An exposed tryptophan, two phenylalanines and the edge of a strand pose a mixed chemical problem: a binder has to cover greasy surface without stranding the polar groups beside it. Here that surface belonged to bacterial dihydropteroate synthase, an enzyme of folate synthesis, and the binder was a nanobody. All structures were computed, and every effect on binding was judged from those models rather than measured.

Target sequence: MTRTKIMGILNVTPDSFSDGGKYNTVESAVQRAEEMIAEGVDIIDIGGISTRPGYEEITVDEEMQRVIPVVKALTKLDVKLSVDTYRSEVAEAVMDLGVEMINDQWAGIYDERIFDVVAKYHGEIVFDA

Starting nanobody: QVQLVESGGGLVQAGGSLRLSCAASGSTFSDSAVGWYRQAPGKQRELVAAINQSDLTLYADSVKGRFTISRDNAKNTVYLQMNSLKPGDTAVYYCNLKSARRGRFSSYWGQGTQVTVSS

In silico complex, binder last:
Amino acid sequence: MTRTKIMGILNVTPDSFSDGGKYNTVESAVQRAEEMIAEGVDIIDIGGISTRPGYEEITVDEEMQRVIPVVKALTKLDVKLSVDTYRSEVAEAVMDLGVEMINDQWAGIYDERIFDVVAKYHGEIVFDA
Amino acid sequence: QVQLVESGGGLVQAGGSLRLSCAASGSTFSDSAVGWYRQAPGKQRELVAAINQSDLTLYADSVKGRFTISRDNAKNTVYLQMNSLKPGDTAVYYCNLKSARRGRFSSYWGQGTQVTVSS
């Protein structure tokens, strides 16, 4: 019998973190991730893009700037990581760092190359909201 | 067995409107991303519009402001409202259902519906 895994959501968008200039966004992300692990979360899903596509789409570089430092810090924790992205360039970068799962809200419609990336790293791709 | 049936195509004068429908059986749109694609003679199939399970939408630049994708989960149907049609919109329109659940990717296509826009 397979137990249902619990995914915890970690948003690293500007809306999710204070930008007062005194605190590192990575530090608050790590603290939140540690809280999730203590609460019994099995997978932490890291997202750098608002769920509102089309109007305020950030560049690939901007998405990477939000998620890469957090991914690097969280790979040191004993928890499975997922990154919520629909762009193959971001997926490749985070999987190269050790991320095992991509959560693609567009199921490859936005960028079908994401499937080739996930296969290259022998990872998982899911479509969970 | 998943089946997708497109309908609503036809002949229309430039400036006119059509509404395409894509009805699913054997799967549900509530758990899937759905795309409308089109293919004109001699051209590659291109994405026109998409809607994901959270009702977020995206559109090709060529149709923004004229086309609207929507979903009716009770009818298990996705629509493409096409307004201000131009001759360049002439194509076969295809509905595509995609799912990436439990590490398994699935992609299903309908047979297509012809849209012809005359000047």

Numbering runs sequentially along each chain, not by an antibody scheme. Initially, the binder's CDR2 loop lay against target Trp106, framework Leu47 against target Ile109, and CDR3 against target Ala107, Ile109, Phe115 and Phe127. Every substitution was made in the binder, on the best design so far, called the current lead.

## Mutant 1: L58K

Leu58 in CDR2 packed against target Trp106. Set against the current lead, L58K was predicted to bind less well. No reliable pose emerged, though trading a compact hydrophobe for a flexible, charged chain may have loosened the cover over the indole.

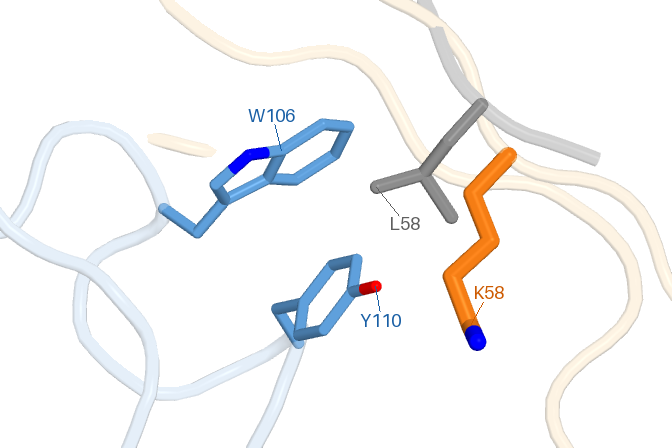
L58K near target Trp106 and Tyr110, with the old side chain gray, the new one orange and target residues blue. Dashes in these pictures mark polar contacts in a single prediction; the description keeps to bonds found in a majority of the models.

## Mutant 2: L56Y, R101L

Leu56 in CDR2 touched target Thr51 and Trp106, while Arg101 in CDR3 had no consistent partner. The pair was modelled as affinity-neutral. Tyr56 added packing on target Arg52 and Pro53 and hydrogen bonds to the backbone of Thr51 and Arg52, without evident benefit. Leu101 stayed unengaged.

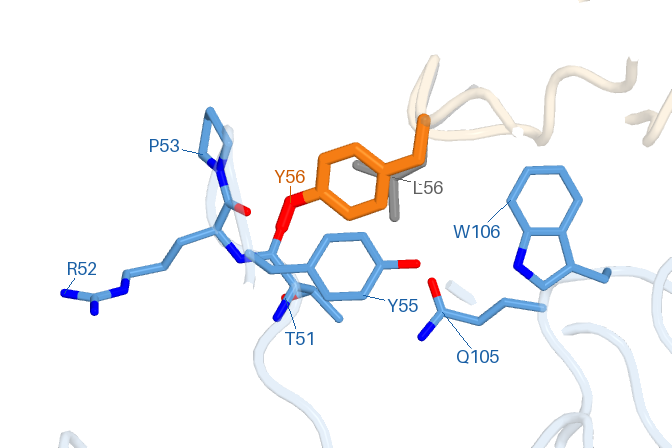
L56Y beside target Thr51, Arg52, Pro53 and Trp106.

## Mutant 3: F105P

Phe105 in CDR3 rested on target Phe115. The predicted outcome for F105P was no change in affinity. Proline touched both target Phe115 and Phe127, and binder Arg102 gained a salt bridge to target Glu124. An aromatic ring appeared dispensable here.

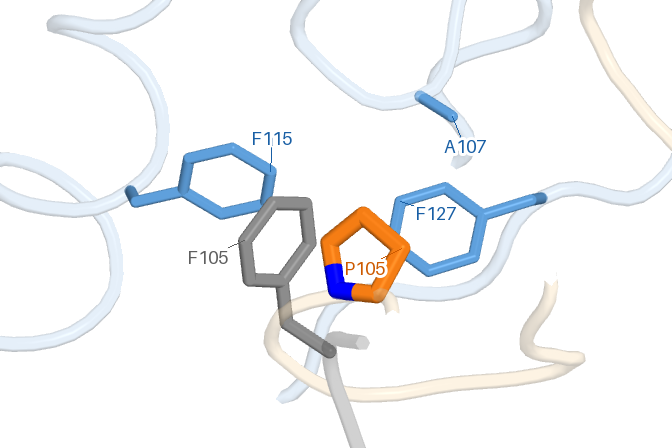
F105P with target Ala107, Phe115 and Phe127.

## Mutant 4: D31S, L56F

Asp31 in CDR1 grazed target Phe127, and Leu56 lay on target Thr51 and Trp106. In predicted binding, the mutant was indistinguishable from the current lead. Ser31 remained marginal, while Phe56 reached target Arg52 and Pro53. As with tyrosine, covering more of this loop seemed to add little.

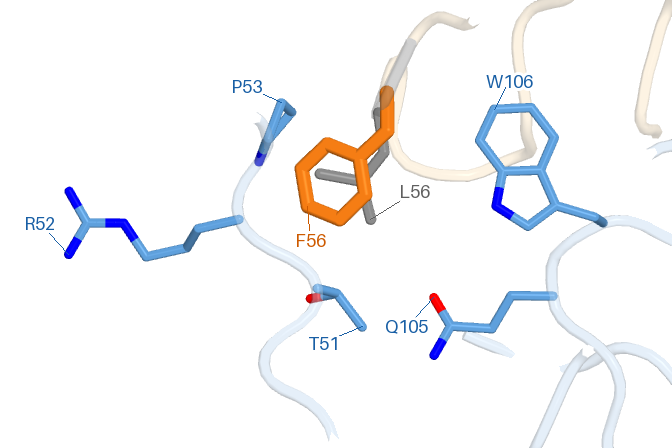
L56F against target Thr51, Arg52, Pro53 and Trp106.

## Mutant 5: I51L, L58I

In CDR2, Ile51 only brushed target Trp106, whereas Leu58 packed on it. Together the substitutions were computed to reduce affinity. Leu51 stayed peripheral, and Ile58 touched target Tyr110 as well as Trp106. The contacts did not explain the loss, and neither substitution could be singled out.

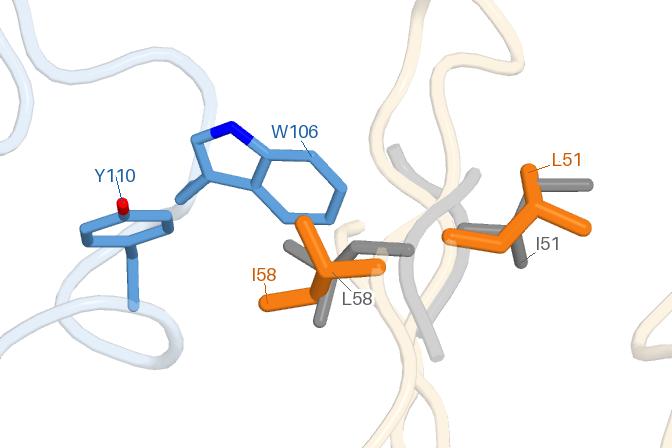
L58I and I51L near target Trp106 and Tyr110.

## Mutant 6: S99F

Ser99 in CDR3 had no lasting contact with the target. For S99F, the prediction was unchanged affinity. The new ring just skimmed target Phe127, probably burying too little surface to matter.

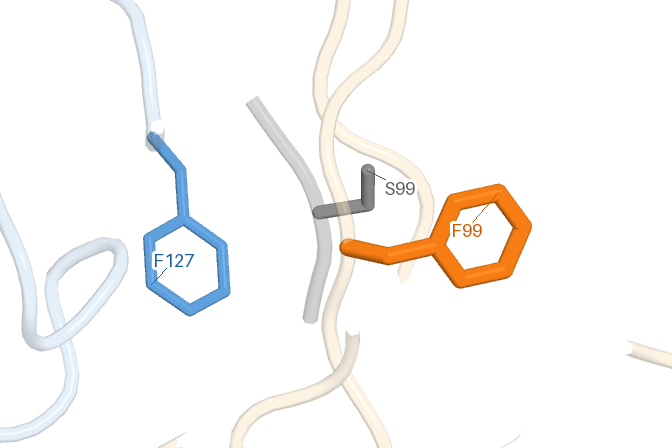
S99F near target Phe127.

## Mutant 7: S54V, L56D

Ser54 in CDR2 lay at the fringe of target Ala129, and Leu56 contacted target Thr51 and Trp106. Predicted binding matched that of the current lead. Val54 was equally marginal, and Asp56 kept leucine's partners. Tolerance of both a carboxylate and aromatic rings suggested that position 56 was partly exposed to solvent.

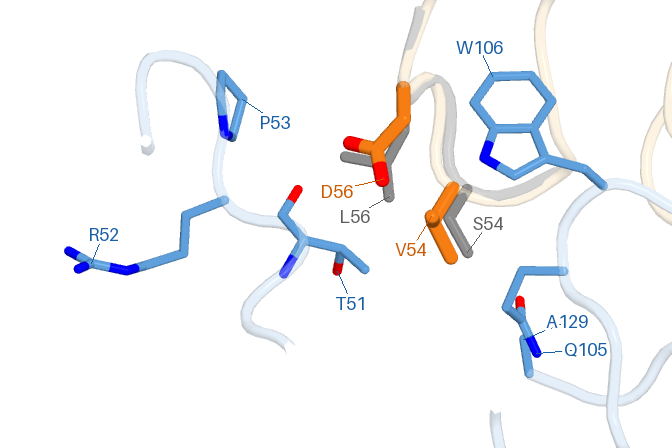
L56D and S54V with target Thr51, Trp106 and Ala129.

## Mutant 8: L58F, F105Y

Leu58 sat on target Trp106, and Phe105 on target Phe115. The combination was modelled as affinity-reducing. Its placement was too uncertain to assign contacts. Either the bulk at 58 or the added hydroxyl at 105 could have disturbed the fit.

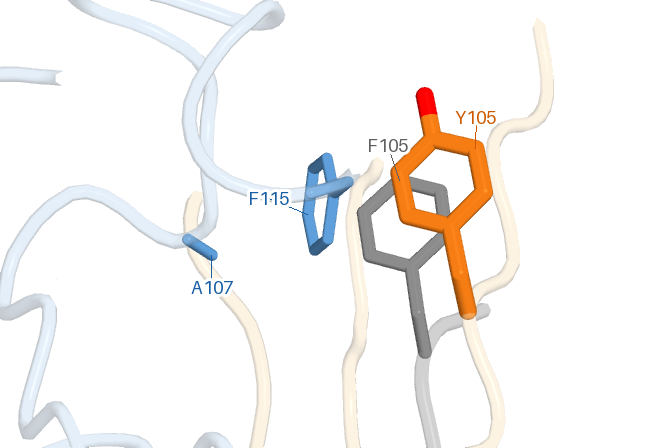
F105Y near target Ala107 and Phe115.

## Mutant 9: Q53V, L58K, S99F

Gln53 in CDR2 made glancing contact with target Phe127, Asp128 and Ala129. Leu58 packed on target Trp106, and Ser99 was free. The predicted outcome was a gain of affinity, and this mutant became the current lead.

Val53 packed on target Gln105 and Ala129 and formed a backbone-to-backbone hydrogen bond with Gln105. That target residue also gained packing from binder Asn52 and a hydrogen bond from binder Ser54. Lys58 lay on target Trp106 and Tyr110, while Phe99 grazed target Phe127. Since L58K alone had been unfavorable and S99F neutral, a compact valine seating CDR2 was the likeliest explanation, although Q53V was never tested alone.

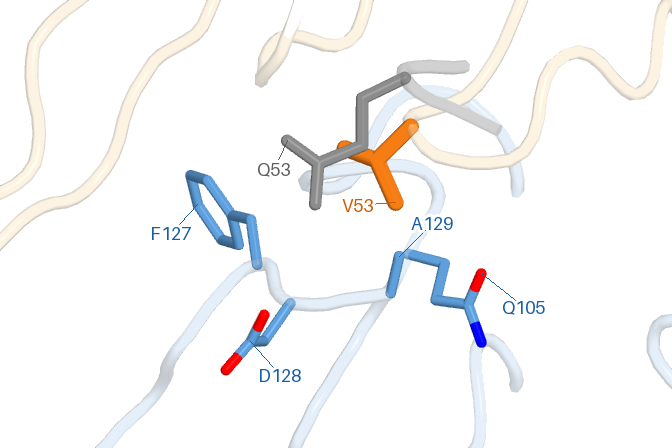
Q53V among target Gln105, Phe127, Asp128 and Ala129.

## Mutant 10: V53K, K58L, F99S

Val53 engaged target Gln105 and Ala129, Lys58 covered target Trp106 and Tyr110, and Phe99 brushed target Phe127. Compared with the current lead, the mutant was inferior in predicted binding. The two reversions kept their partners, but Lys53 packed only on target Phe127. The backbone bond to target Gln105 disappeared, as did that residue's contacts with binder Asn52 and Ser54, and binder Ala33 left target Trp106. This supported, without proving, a preference for a short hydrophobe at 53.

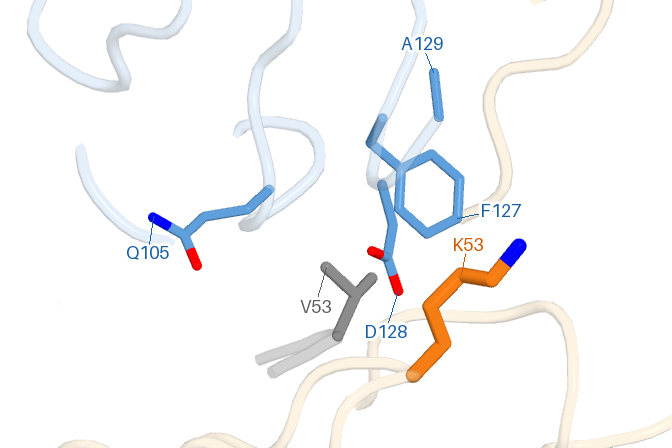
V53K among target Gln105, Phe127, Asp128 and Ala129.

## Mutant 11: A33G, K58Y

Ala33 in CDR1 touched target Trp106, and Lys58 lay on target Trp106 and Tyr110. The pair was computed to reduce affinity severely, and no dependable pose was found. Removing a methyl and adding a ring altered two contacts with the same indole, so either could have been responsible.

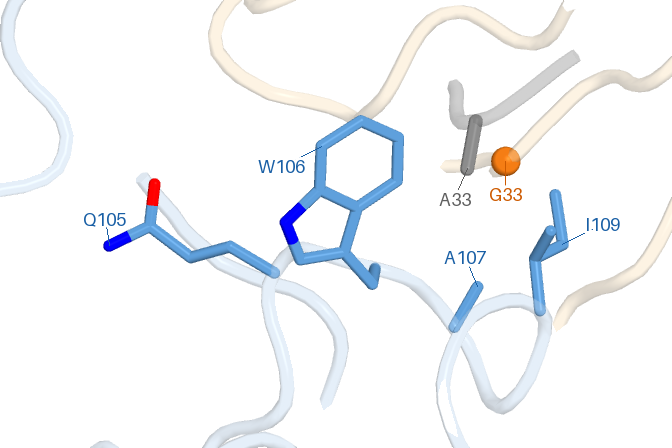
A33G near target Gln105, Trp106, Ala107 and Ile109.

## Mutant 12: S54M, K98E

Ser54 hydrogen-bonded to target Gln105, and Lys98 in CDR3 packed on target Ala107 and Ile109. A large loss of affinity was predicted, with no settled binding geometry. Methionine lacked serine's hydroxyl, and glutamate put a carboxylate where lysine's methylenes had met nonpolar surface. Both were plausible causes.

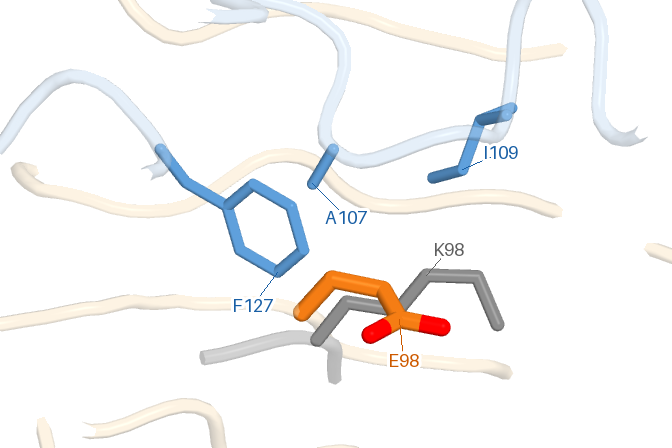
K98E near target Ala107, Ile109 and Phe127.

## Mutant 13: A100S, R104Q

In CDR3, Ala100 packed on target Phe127, and Arg104 had no regular partner. The mutant surpassed the current lead in predicted binding and replaced it. Ser100 packed on target Val126 and Phe127 and hydrogen-bonded to the Phe127 backbone. Gln104 grazed target Ile125, while binder Ala33 lost contact with target Trp106. A small hydroxyl satisfying exposed backbone offered a reasonable explanation, but the two substitutions were not separated.

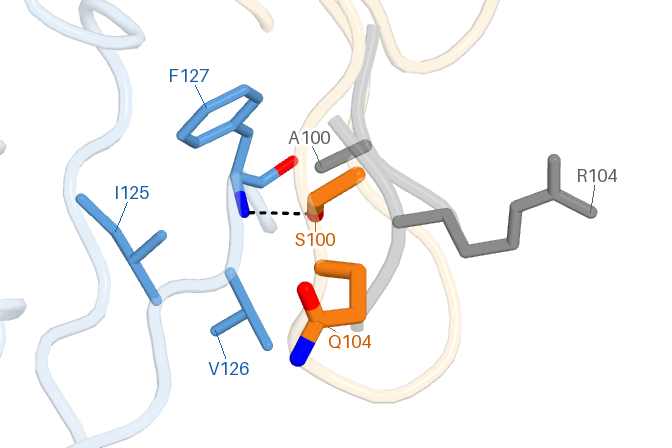
A100S and R104Q along target Ile125, Val126 and Phe127.

## Mutant 14: G103R

Gly103 in CDR3 shared a backbone-to-backbone hydrogen bond with target Ile125. G103R was modelled as affinity-neutral. Arginine formed a salt bridge with target Glu124, but it lost the backbone bond and approached the like charge of target Lys80. These effects may have cancelled.

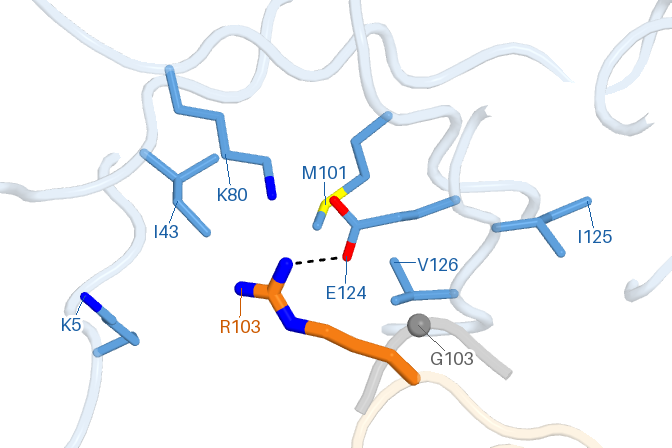
G103R near target Lys80, Glu124 and Ile125.

## Mutant 15: N52G

Asn52 in CDR2 packed against target Gln105 and Trp106. The prediction for N52G was a steep fall in affinity. No trustworthy pose remained. Glycine presumably both emptied the space beside these residues and made the loop more flexible.

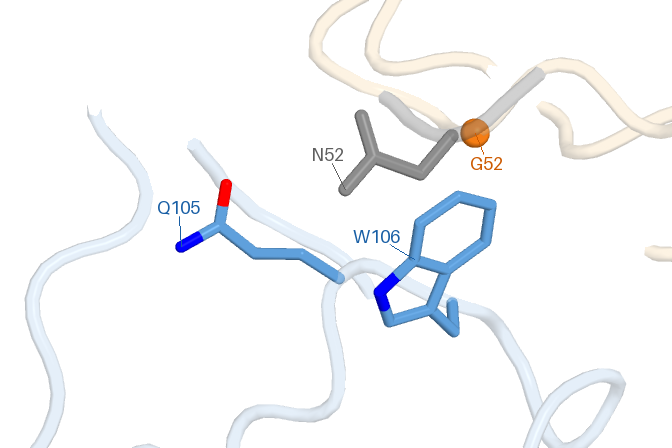
N52G beside target Gln105 and Trp106.

## Mutant 16: S100I

Ser100 touched target Val126 and Phe127 and bonded to the latter's backbone. Against the current lead, S100I was far inferior in predicted binding. Isoleucine spread across target Ala107, Ile125, Val126 and Phe127 but could not keep the hydrogen bond. Binder Ala33 and Phe99 gained packing, yet binder Ala50, Lys98 and Phe105 lost contact with target Ile109, Ala107 and Phe127, respectively. The branched side chain seemed to wedge its neighbors away.

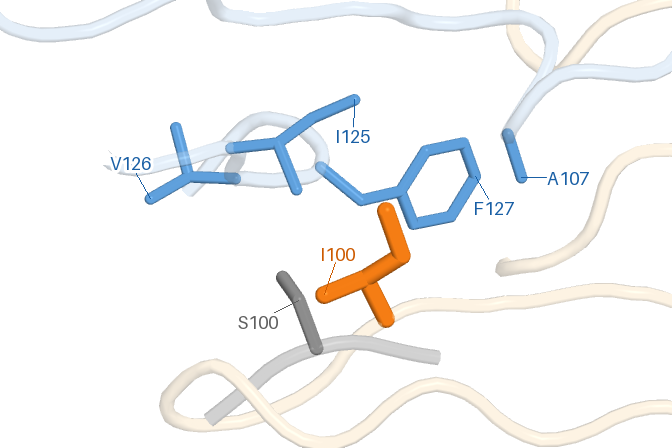
S100I against target Ala107, Ile125, Val126 and Phe127.

## Mutant 17: F105P

In the current lead, Phe105 contacted both target Phe115 and Phe127. F105P was computed to enhance affinity and was carried forward. Proline kept both partners and added target Ile125, while the hydrogen bond from binder Ser100 moved from the backbone of target Phe127 to that of Ile125. The substitution had been neutral in the starting design, so its compact, rigid ring probably helped only in the setting created by the intervening changes.

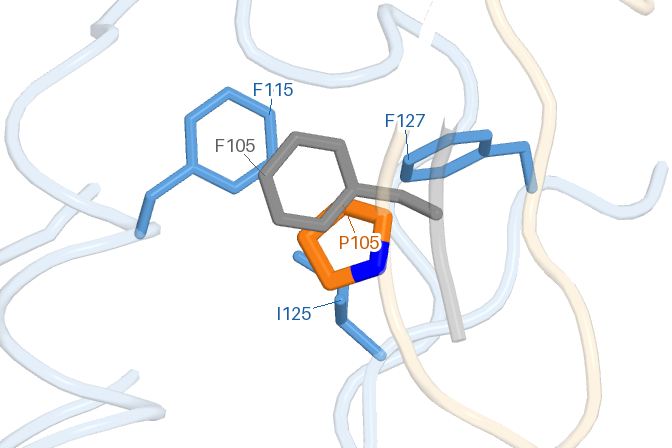
F105P among target Phe115, Ile125 and Phe127.

## Mutant 18: A50P, S100R

Ala50 in CDR2 touched target Ile109. Ser100 bonded to the backbone of target Ile125 and packed on Val126 and Phe127. The predicted outcome was a large loss of affinity.

Pro50 added target Trp106 and Tyr110, and binder Lys58 gained a salt bridge to target Glu57 and a hydrogen bond to target Tyr86. However, Arg100 kept only serine's packing, binder Gly103 and Pro105 both lost target Ile125, and binder Val53 left target Asp128. Bulk at 100 may again have displaced CDR3, though Pro50 could also have contributed.

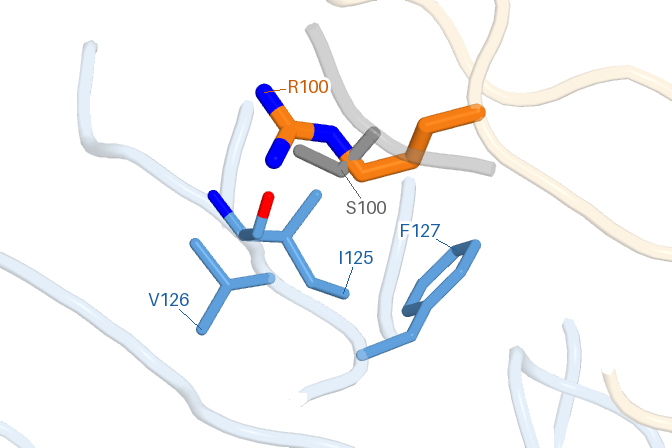
S100R beside target Ile125, Val126 and Phe127.

## The final design

Mutant 17 was the best overall, carrying Q53V, L58K, S99F, A100S, R104Q and F105P. Its interface was modelled with confidence, and its predicted binding was far better than that of the starting nanobody.

Final sequence: QVQLVESGGGLVQAGGSLRLSCAASGSTFSDSAVGWYRQAPGKQRELVAAINVSDLTKYADSVKGRFTISRDNAKNTVYLQMNSLKPGDTAVYYCNLKFSRRGQPSSYWGQGTQVTVSS

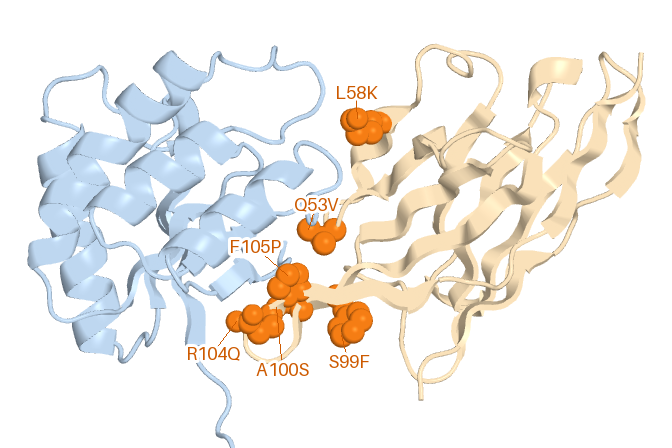
The whole final complex, with the target pale blue, the binder pale orange and side chains that differ from the start as orange spheres.

## What this target wants

Around target Gln105 and Trp106, the predictions favored asparagine at binder position 52, a compact hydrophobe such as valine at 53, and a hydrogen-bonding serine at 54. Binder Leu47, Ala50 and the aliphatic stem of Lys98 covered target Ile109. Position 56 accepted varied chemistry, whereas lysine at 58 was favored only in combination.

Along target Ile125 to Phe127, the models preferred a close approach to the backbone: a small hydroxyl at binder position 100, backbone pairing from Gly103, and, in that setting, proline at 105 against target Phe115.

The predictions argued against glycine at 52 and bulk at 100. Less certainly, because they came with other substitutions, they disfavored aromatics at 58, lysine at 53, methionine at 54, glutamate at 98, glycine at 33 and proline at 50. Extra peripheral packing and salt bridges brought no predicted gain by themselves, and the favored designs combined snug nonpolar contact with hydrogen bonds to the target's backbone.